Q: The target is fructose 1,6-bisphosphatase from Microbacterium oryzae.

Target sequence: MLTRTIRATAATAILAASLIATAGCSQIAAMAQPIVERTPDASSTSAAGTDDAAAFESVLSQDGSVSLTTDVADDLEVTIDVWAESPKRTQEWTTTGDKTFGYAINVADYRVAEKATLDQKRRVYLSQLAVTSTLSPAQTPGPVNFTTDPRTLVPSDAMSTDRGLLLNSFQGGLLVPESTISQLPDGTTGITLDFALTLSAEGSPNSDGSFSEQTIHQTLPIAIFAAQS

Starting minibinder: SEEEFIERVAYRYRGLIMLLAYYYREELEELGISREELIEELRRELKEFIEDMVDDDELEVVFDLIDEAVEEIMSQ

Predicted structure:
């Protein structure tokens, strides 16, 4: 009772923080608004390698949340919204403490109105979610490493088919409210997650023969801070 | 345009709110959280966090979308 009460209230507060990060994500993620700017200006964010501050600049760590957006077709965007459980305390994420965050995966078809019926939208199904990780500076595999069928993570009445979980139903897509990264090796200054989504996207609305499959990747850098010495 | 940007942002926020309300519908009912209480909590948390990052027009659009999403989900 009390734990569920706290989780529901915390989830609402965390989702509100995610809404904030989505509004601010124009600083880092590719934005729909500036079609002309396809390439990120700071394309070397992951290439710096040896500079601790540059290598682990993380919007999630700085802002408490972030949106990772990818076009799967013209005006058809898949977004992973990520939020820390405590958005204002991400600087407390050290190698030894629990680092808890949630995320949601949704699709927007901007060729139609937000409230358009499913028959008017290009349906997008998620058949596989895989998350892997890389530790920095070691550049070795991290402890986050799983592959799952998203249909096992949803309420029983979610719209699912043999193609996967429907991401753009009226109920929304996938919600993973709580993921935890626990102990990391001493000396770790960052962990980068790679979200691999296997999607089946409809080429035109209400056209079963137009589905095509692809796997997209989005990376999430997470800064790991030194313990107070 | 700024209007198009606000509408795309609004589209995404509504989607997140609908998703949350759907996944936690039973818990919200068990807790007896009213539509007004949920709306007020979402507005309060959002305002505290983003008021320095968005202008008043953007904030008002997001607030209106929170209201609409909560009303739609809770009425089902």
């Amino acid at each position: 009772m009390l734990t569920r009460t706290i989780r529901a209230t915390a989830a609402t507060a965390i989702l509100a923080a995610s809404l904030i990060a989505t509004a601010g994500c124009s600083q880092i993620a590719a934005m729909a608004q500036p079609i002309v700017e396809r390439t990120p200006d700071a394309s070397s964010t992951s290439a710096a390698g040896t500079d601790d501050a540059a290598a682990f600049e993380s919007v999630l760590s700085q802002d408490g949340s972030v949106s990772l957006t990818t076009d799967v077709a013209d005006d058809l965007e898949v977004t992973i919204d990520v939020w820390a459980e405590s958005p204002k305390r991400t600087q407390e994420w050290t190698t030894t403490g629990d680092k808890t965050f949630g995320y949601a995966i949704n699709v927007a078809d901007y060729r139609v109105a937000e409230k358009a019926t499913l028959d008017q939208k290009r349906r997008v199904y998620l058949s596989q979610l895989a998350v892997t990780s890389t530790l920095s500076p070691a550049q070795t595999p991290g402890p986050v490493n799983f592959t799952t069928d998203p249909r096992t993570l949803v309420p029983s009445d979610a719209m699912s088919t043999d193609r996967g979980l429907l991401l753009n139903s009226f109920q929304g897509g996938l919600l993973v409210p709580e993921s935890t990264i626990s102990q990391l090796p001493d000396g770790t200054t960052g962990i980068t997650l790679d979200f691999a989504l296997t999607l089946s996207a409809e080429g035109s609305p209400n056209s079963d023969g137009s589905f095509s499959e692809q796997t997209i990747h989005q990376t999430l850098p997470i800064a790991i801070f030194a313990a107070q010495s | 345009s700024e209007e198009e940007f606000i509408e795309r942002v609004a589209y995404r926020y509504r989607g997140l709110i609908m998703l949350l309300a759907y996944y936690y519908r039973e818990e919200l009912e068990e807790l007896g959280i009213s539509r007004e209480e949920l709306i007020e909590e979402l507005r309060r948390e959002l305002k505290e966090f983003i008021e320095d990052m968005v202008d008043d027009d953007e904030l008002e659009v997001v607030f209106d979308l929170i209201d609409e999403a909560v009303e739609e989900i809770m009425s089902q």

A: All structures and binding effects here come from computation rather than measurement.

Q: What does Leu20Ile do in the binder's first helix?

A: Predicted binding is essentially unchanged, so the starting design remains the incumbent. Leucine rests against target Ala11, while isoleucine meets target Ile14 in a shifted pose. Either hydrophobic shape seems acceptable.

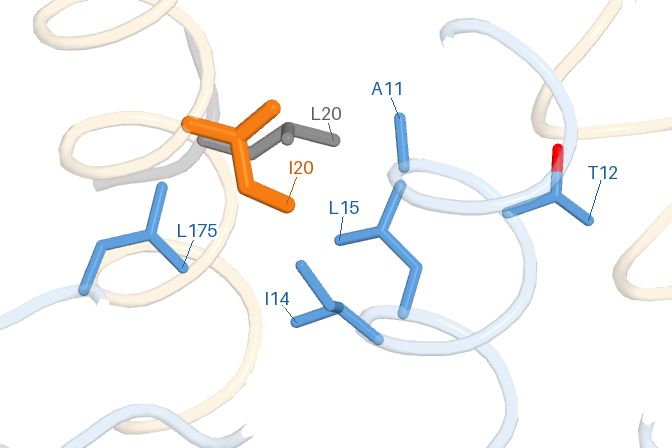
Leu20Ile near target Ala11 and Ile14, with the old side chain gray, the new one orange and target residues blue. Here and below, any dashes link polar atoms that lie close in one sampled model; the discussion ignores those that don't recur across predictions.

Q: What about Tyr11Asn/Tyr13Leu/Tyr23Leu/Leu46Phe, across the first two helices?

A: It underperforms in silico, with no reliable placement on the target. Three rings disappear, including Tyr11, which lay against target Ala108 and Glu114, and Tyr23, which covered target Val154, Pro155 and Leu175. Losing that surface may matter, but no single swap can be blamed.

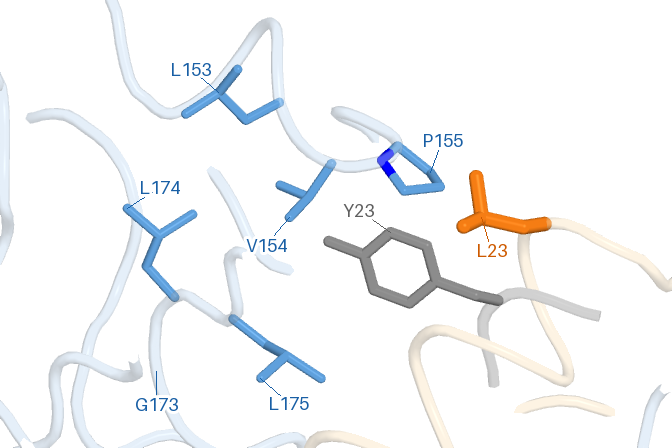
Tyr23Leu beside target Val154, Pro155 and Leu175.

Q: And Tyr11Arg/Leu19Thr, both in the first helix?

A: This is a far better predicted binder and becomes the incumbent. Arg11 keeps tyrosine's contact with target Glu114 and adds hydrogen bonds to the backbone of target Asp109 and Val112. Leu19 only nestled against target Gly172, Gly173 and Leu175, whereas Thr19 hydrogen-bonds to target Asn106 and the Gly173 backbone. Both swaps plausibly satisfy exposed polar groups, though their shares are unknown.

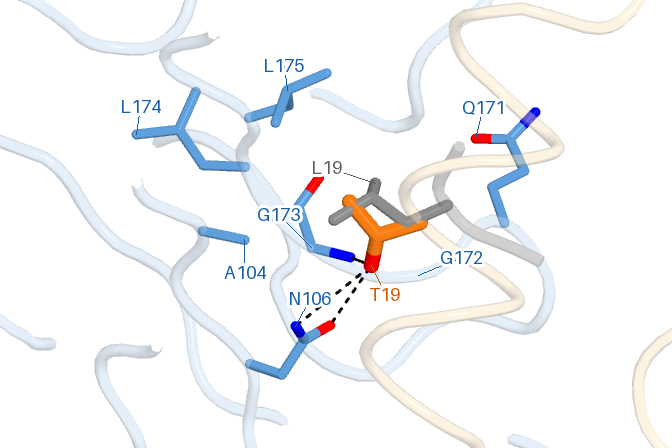
Leu19Thr among target Asn106, Gly173 and Leu175.

Q: How does Val9Ile/Arg11Tyr compare?

A: It is expected to hurt. Binder position 9 touches target Ile28 either way. Tyr11 retains the hydrogen bond to the target's Asp109 backbone but lacks the one to Val112. Arginine's several donors may suit this loop better, although the other swap clouds the comparison.

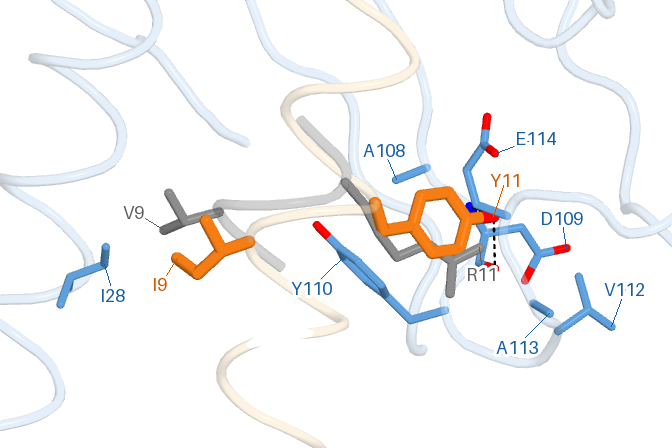
Val9Ile/Arg11Tyr with target Ile28, Asp109, Val112 and Glu114.

Q: What happens with Tyr22Arg/Glu37Gln/Leu42Gln/Ile50Leu?

A: The variant is a much poorer predicted binder, with an uncertain pose. Tyr22, in the first helix, lay against target Pro155 and Gln171 and hydrogen-bonded to target Asp157 and the Ala158 backbone. Arginine could pair with aspartate but may fit less well than a ring. The three second-helix swaps could also contribute.

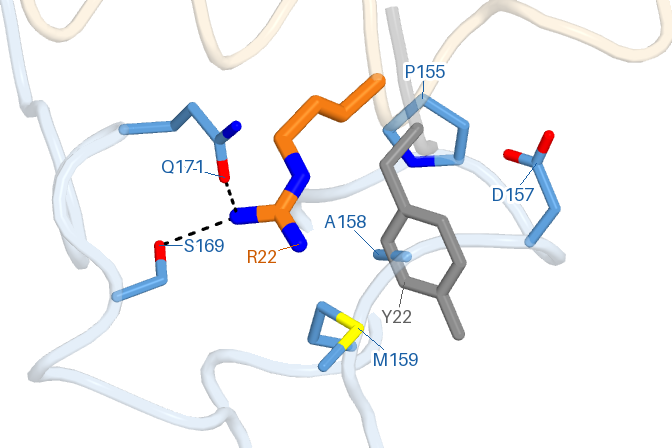
Tyr22Arg overlaid on the earlier pose, near target Pro155, Asp157 and Gln171.

Q: And Phe5Leu/Leu42Lys?

A: It underperforms badly in silico and finds no dependable pose. Phe5 touched target Met31, while Leu42, in the second helix, only grazed target Ser18. A charge at 42 might disturb the binder's own packing, but the contacts leave the cause open.

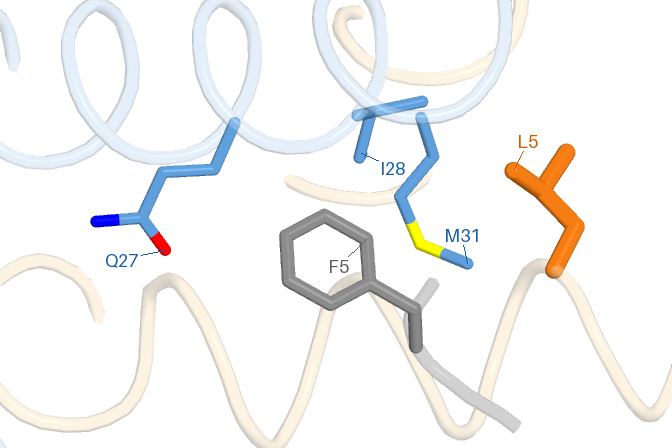
Phe5Leu overlaid on the earlier pose, near target Ile28 and Met31.

Q: What comes of Arg12Phe/Tyr13Phe/Glu45Arg/Leu46Phe?

A: These swaps are expected to hurt greatly, and the placement becomes unclear. Binder Arg12 had a hydrogen bond to target Gln27 and a salt bridge to target Glu77, neither possible for phenylalanine. Tyr13 and Leu46 both touched target Ala21, so changes there may matter too.

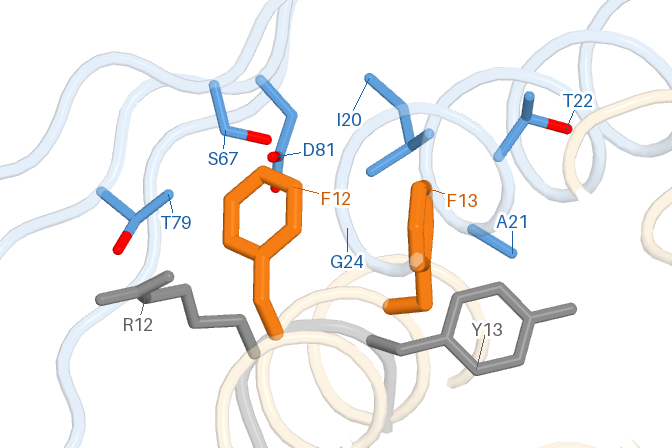
Arg12Phe/Tyr13Phe overlaid on the earlier pose, near target Ala21, Ser67 and Asp81.

Q: How about Arg12Gln/Glu41Asn?

A: This is a far poorer predicted binder, again without a trustworthy pose. Binder Glu41 had no lasting target contact, so suspicion falls on position 12. Glutamine can hydrogen-bond but cannot form a salt bridge, suggesting that arginine's charge or reach matters.

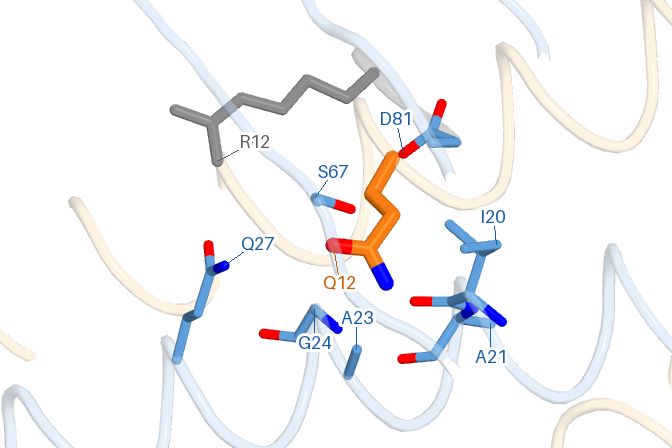
Arg12Gln overlaid on the earlier pose, near target Gln27, Ser67 and Asp81.

Q: What does Asp52Leu do in the second helix?

A: It performs about the same in silico, and the incumbent stays. Neither side chain holds a target contact, which probably explains the tolerance.

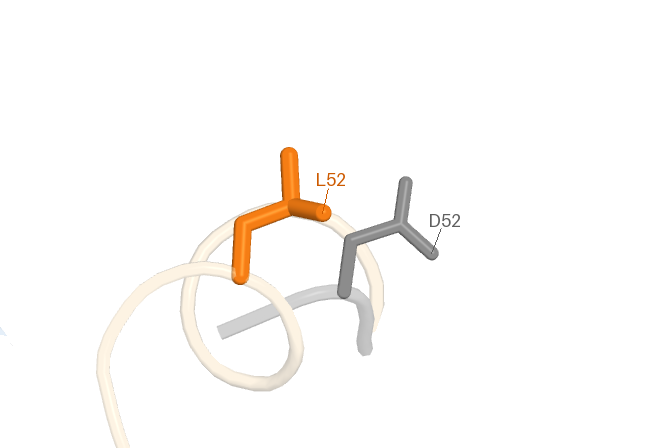
Asp52Leu, with no target residue close enough to draw.

Q: And Arg8Met/Tyr22Arg/Leu28Ile/Ile50Pro?

A: The variant underperforms by a wide margin in silico, with no settled pose. Methionine cannot keep binder Arg8's salt bridge to target Asp75, the ring at 22 is gone, and proline may disrupt the second helix. Any of these could be responsible.

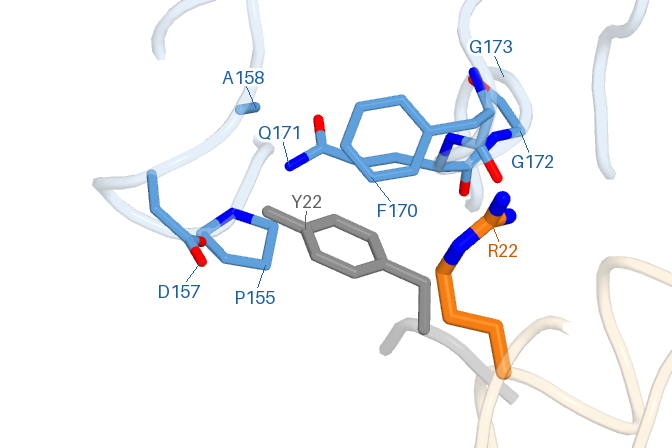
Tyr22Arg overlaid on the earlier pose, beside target Pro155, Asp157 and Ala158.

Q: What about Leu28Tyr, late in the first helix?

A: It is expected to help greatly, and this variant is the new incumbent. Neither residue has a consistent target contact, so the effect seems indirect. The pose shifts: binder Glu7 hydrogen-bonds to the target's Glu114 backbone, binder Ala10 meets that same glutamate, and Arg12 hydrogen-bonds to target Ser67. Meanwhile Phe5 leaves target Met31 and Arg8 loses its salt bridge. The contacts do not reveal why tyrosine prompts this.

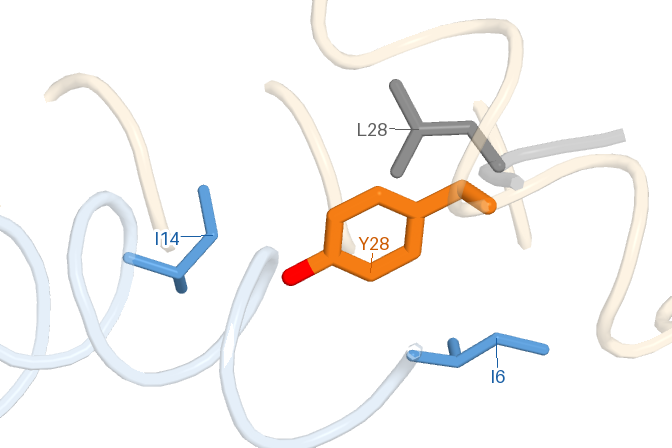
Leu28Tyr with target Ile6 and Ile14.

Q: How does Tyr23Val fare?

A: It is a much poorer predicted binder and cannot be placed reliably. The tyrosine covered target Val154, Pro155 and Leu175, and valine is probably too short to span that hydrophobic patch.

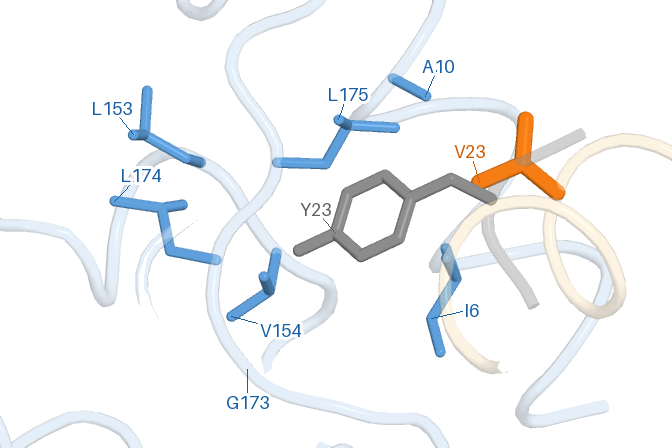
Tyr23Val near target Val154, Gly173 and Leu175.

Q: And Arg14Lys/Tyr23Arg/Phe49Trp/Glu68Ile, spanning all three helices?

A: It underperforms in silico and adopts a different pose. Lys14 pairs with target Asp81, where Arg14 paired with target Glu114. Arg23 only brushes target Pro177, Trp49 loses phenylalanine's contacts with target Ala17 and Trp83, and Ile68 trades a salt bridge to target Lys115 for contact with target Ala16. The new contacts apparently do not repay the losses.

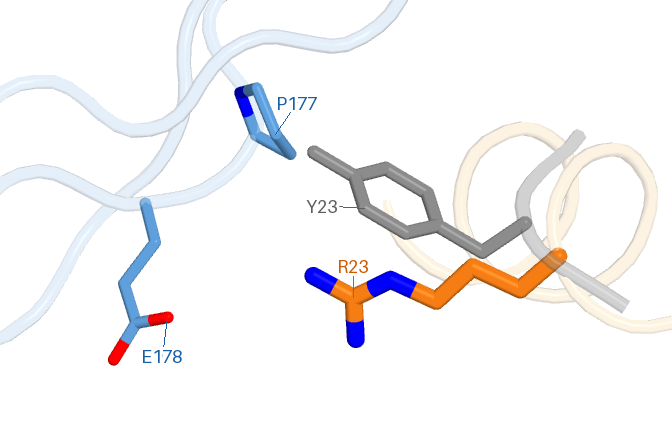
Tyr23Arg near target Pro177 and Glu178, with the old binder overlaid on the new pose.

Q: What of Met18Tyr/Tyr22Phe/Tyr24Asp/Glu48Asp?

A: The set is expected to hurt severely, leaving the pose unresolved. Phe22 lacks tyrosine's hydrogen-bonding hydroxyl, and Asp24 puts a charge where a ring touched target Thr9. Binder Met18 and Glu48 made only glancing contacts, making the ring changes likelier, though unproven, causes.

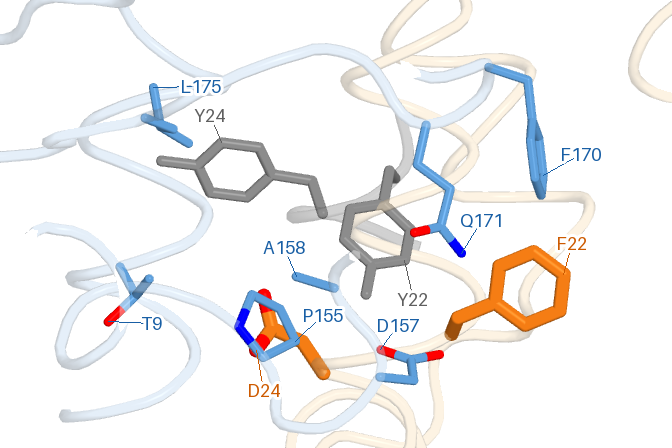
Tyr22Phe/Tyr24Asp overlaid on the earlier pose, near target Thr9, Pro155 and Asp157.

Q: What does Tyr23Arg do alone?

A: It gives a poorer predicted binder. Arginine leaves the hydrophobic patch and merely skims target Pro177 and Glu178. Neighboring binder Tyr22 also loses its contact with target Asp157 and its hydrogen bond to the Ala158 backbone, so Tyr23 may help seat it.

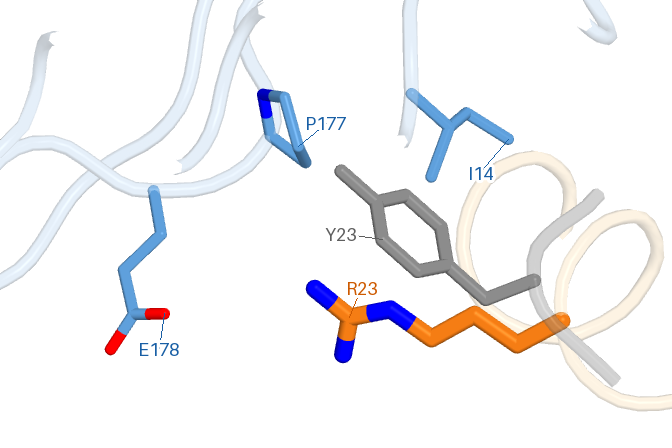
Tyr23Arg beside target Pro177 and Glu178, with the old binder overlaid on the new pose.

Q: And Tyr23Ile?

A: It underperforms sharply in silico. Isoleucine scarcely reaches target Leu175, and binder Tyr22 suffers the same losses. Hydrophobicity alone seems insufficient here, and the results point to a need for tyrosine's broad ring.

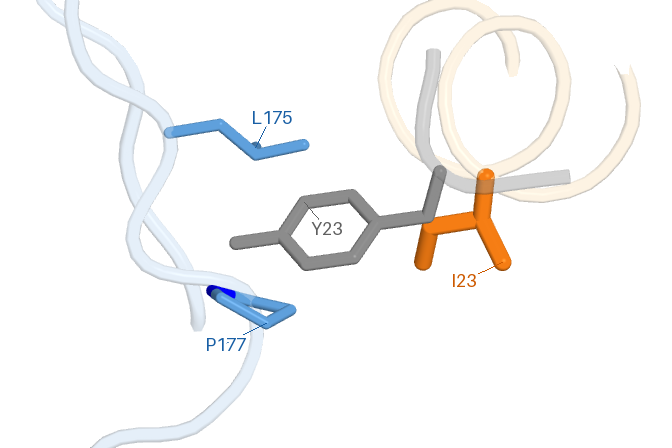
Tyr23Ile near target Leu175 and Pro177, with the old binder overlaid on the new pose.

Q: What happens with Ala10Ser/Met18Trp/Tyr22Trp/Phe49Ile?

A: The variant outperforms the incumbent in silico and replaces it. Ser10 turns alanine's simple contact with target Glu114 into a hydrogen bond. Trp22 loses the hydrogen bond to the target's Ala158 backbone but keeps one to Asp157, and spreads over target Pro155, Ala158, Gln171 and Gly172. Trp18 stays peripheral, like methionine, and Ile49 keeps target Trp83 while losing Ala17. The serine bond and larger ring are plausible contributors, but neither is isolated.

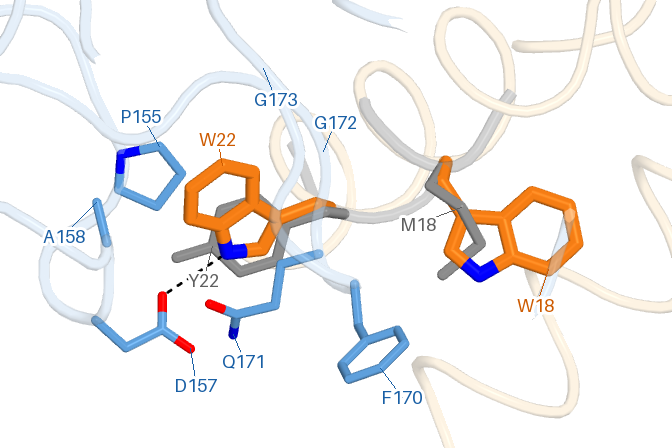
Tyr22Trp/Met18Trp with target Pro155, Asp157, Phe170 and Gln171.

Q: Which design is best overall?

A: That last variant, a far better predicted binder than the start, with a confidently modelled interface. It carries Ala10Ser/Tyr11Arg/Met18Trp/Leu19Thr/Tyr22Trp/Leu28Tyr/Phe49Ile.

Final sequence: SEEEFIERVSRRYRGLIWTLAWYYREEYEELGISREELIEELRRELKEIIEDMVDDDELEVVFDLIDEAVEEIMSQ

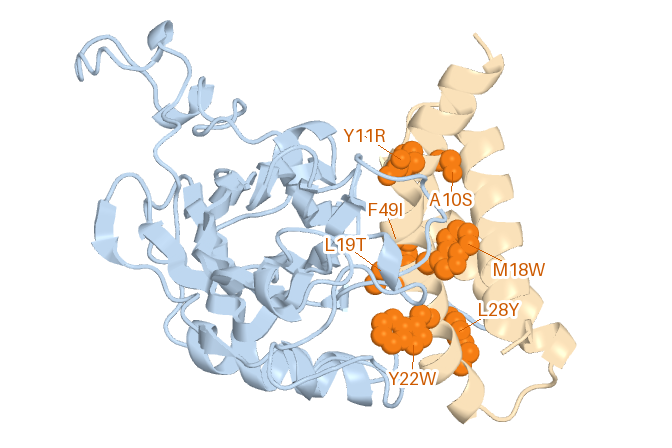
The final complex, with the target pale blue, the binder pale orange and side chains that differ from the start as orange spheres.

Q: What does this target want from a binder?

A: The predictions favor an interface carried mainly by the binder's first helix. Its early turns are polar: Ser10 and Arg14 engage target Glu114, Arg11 donates hydrogen bonds to the target backbone at Asp109 and Val112, and Arg12 reaches target Ser67 and Asp81. Further along, a small hydroxyl-bearing residue at 19 suits target Asn106 and Gly173.

Position 22 appears to want a ring that can also donate a hydrogen bond to target Asp157. Position 23 has the clearest preference, for tyrosine over target Pro155 and Leu175. Hydrophobic binder residues at 16, 20, 49 and 53 surround target Trp83, and tyrosine at 28 is favored despite lacking a stable target contact.

The predictions argue against aliphatic or charged replacements at 23. Less firmly, since those swaps came with others, they also argue against removing the charge at 12 or putting arginine or phenylalanine at 22.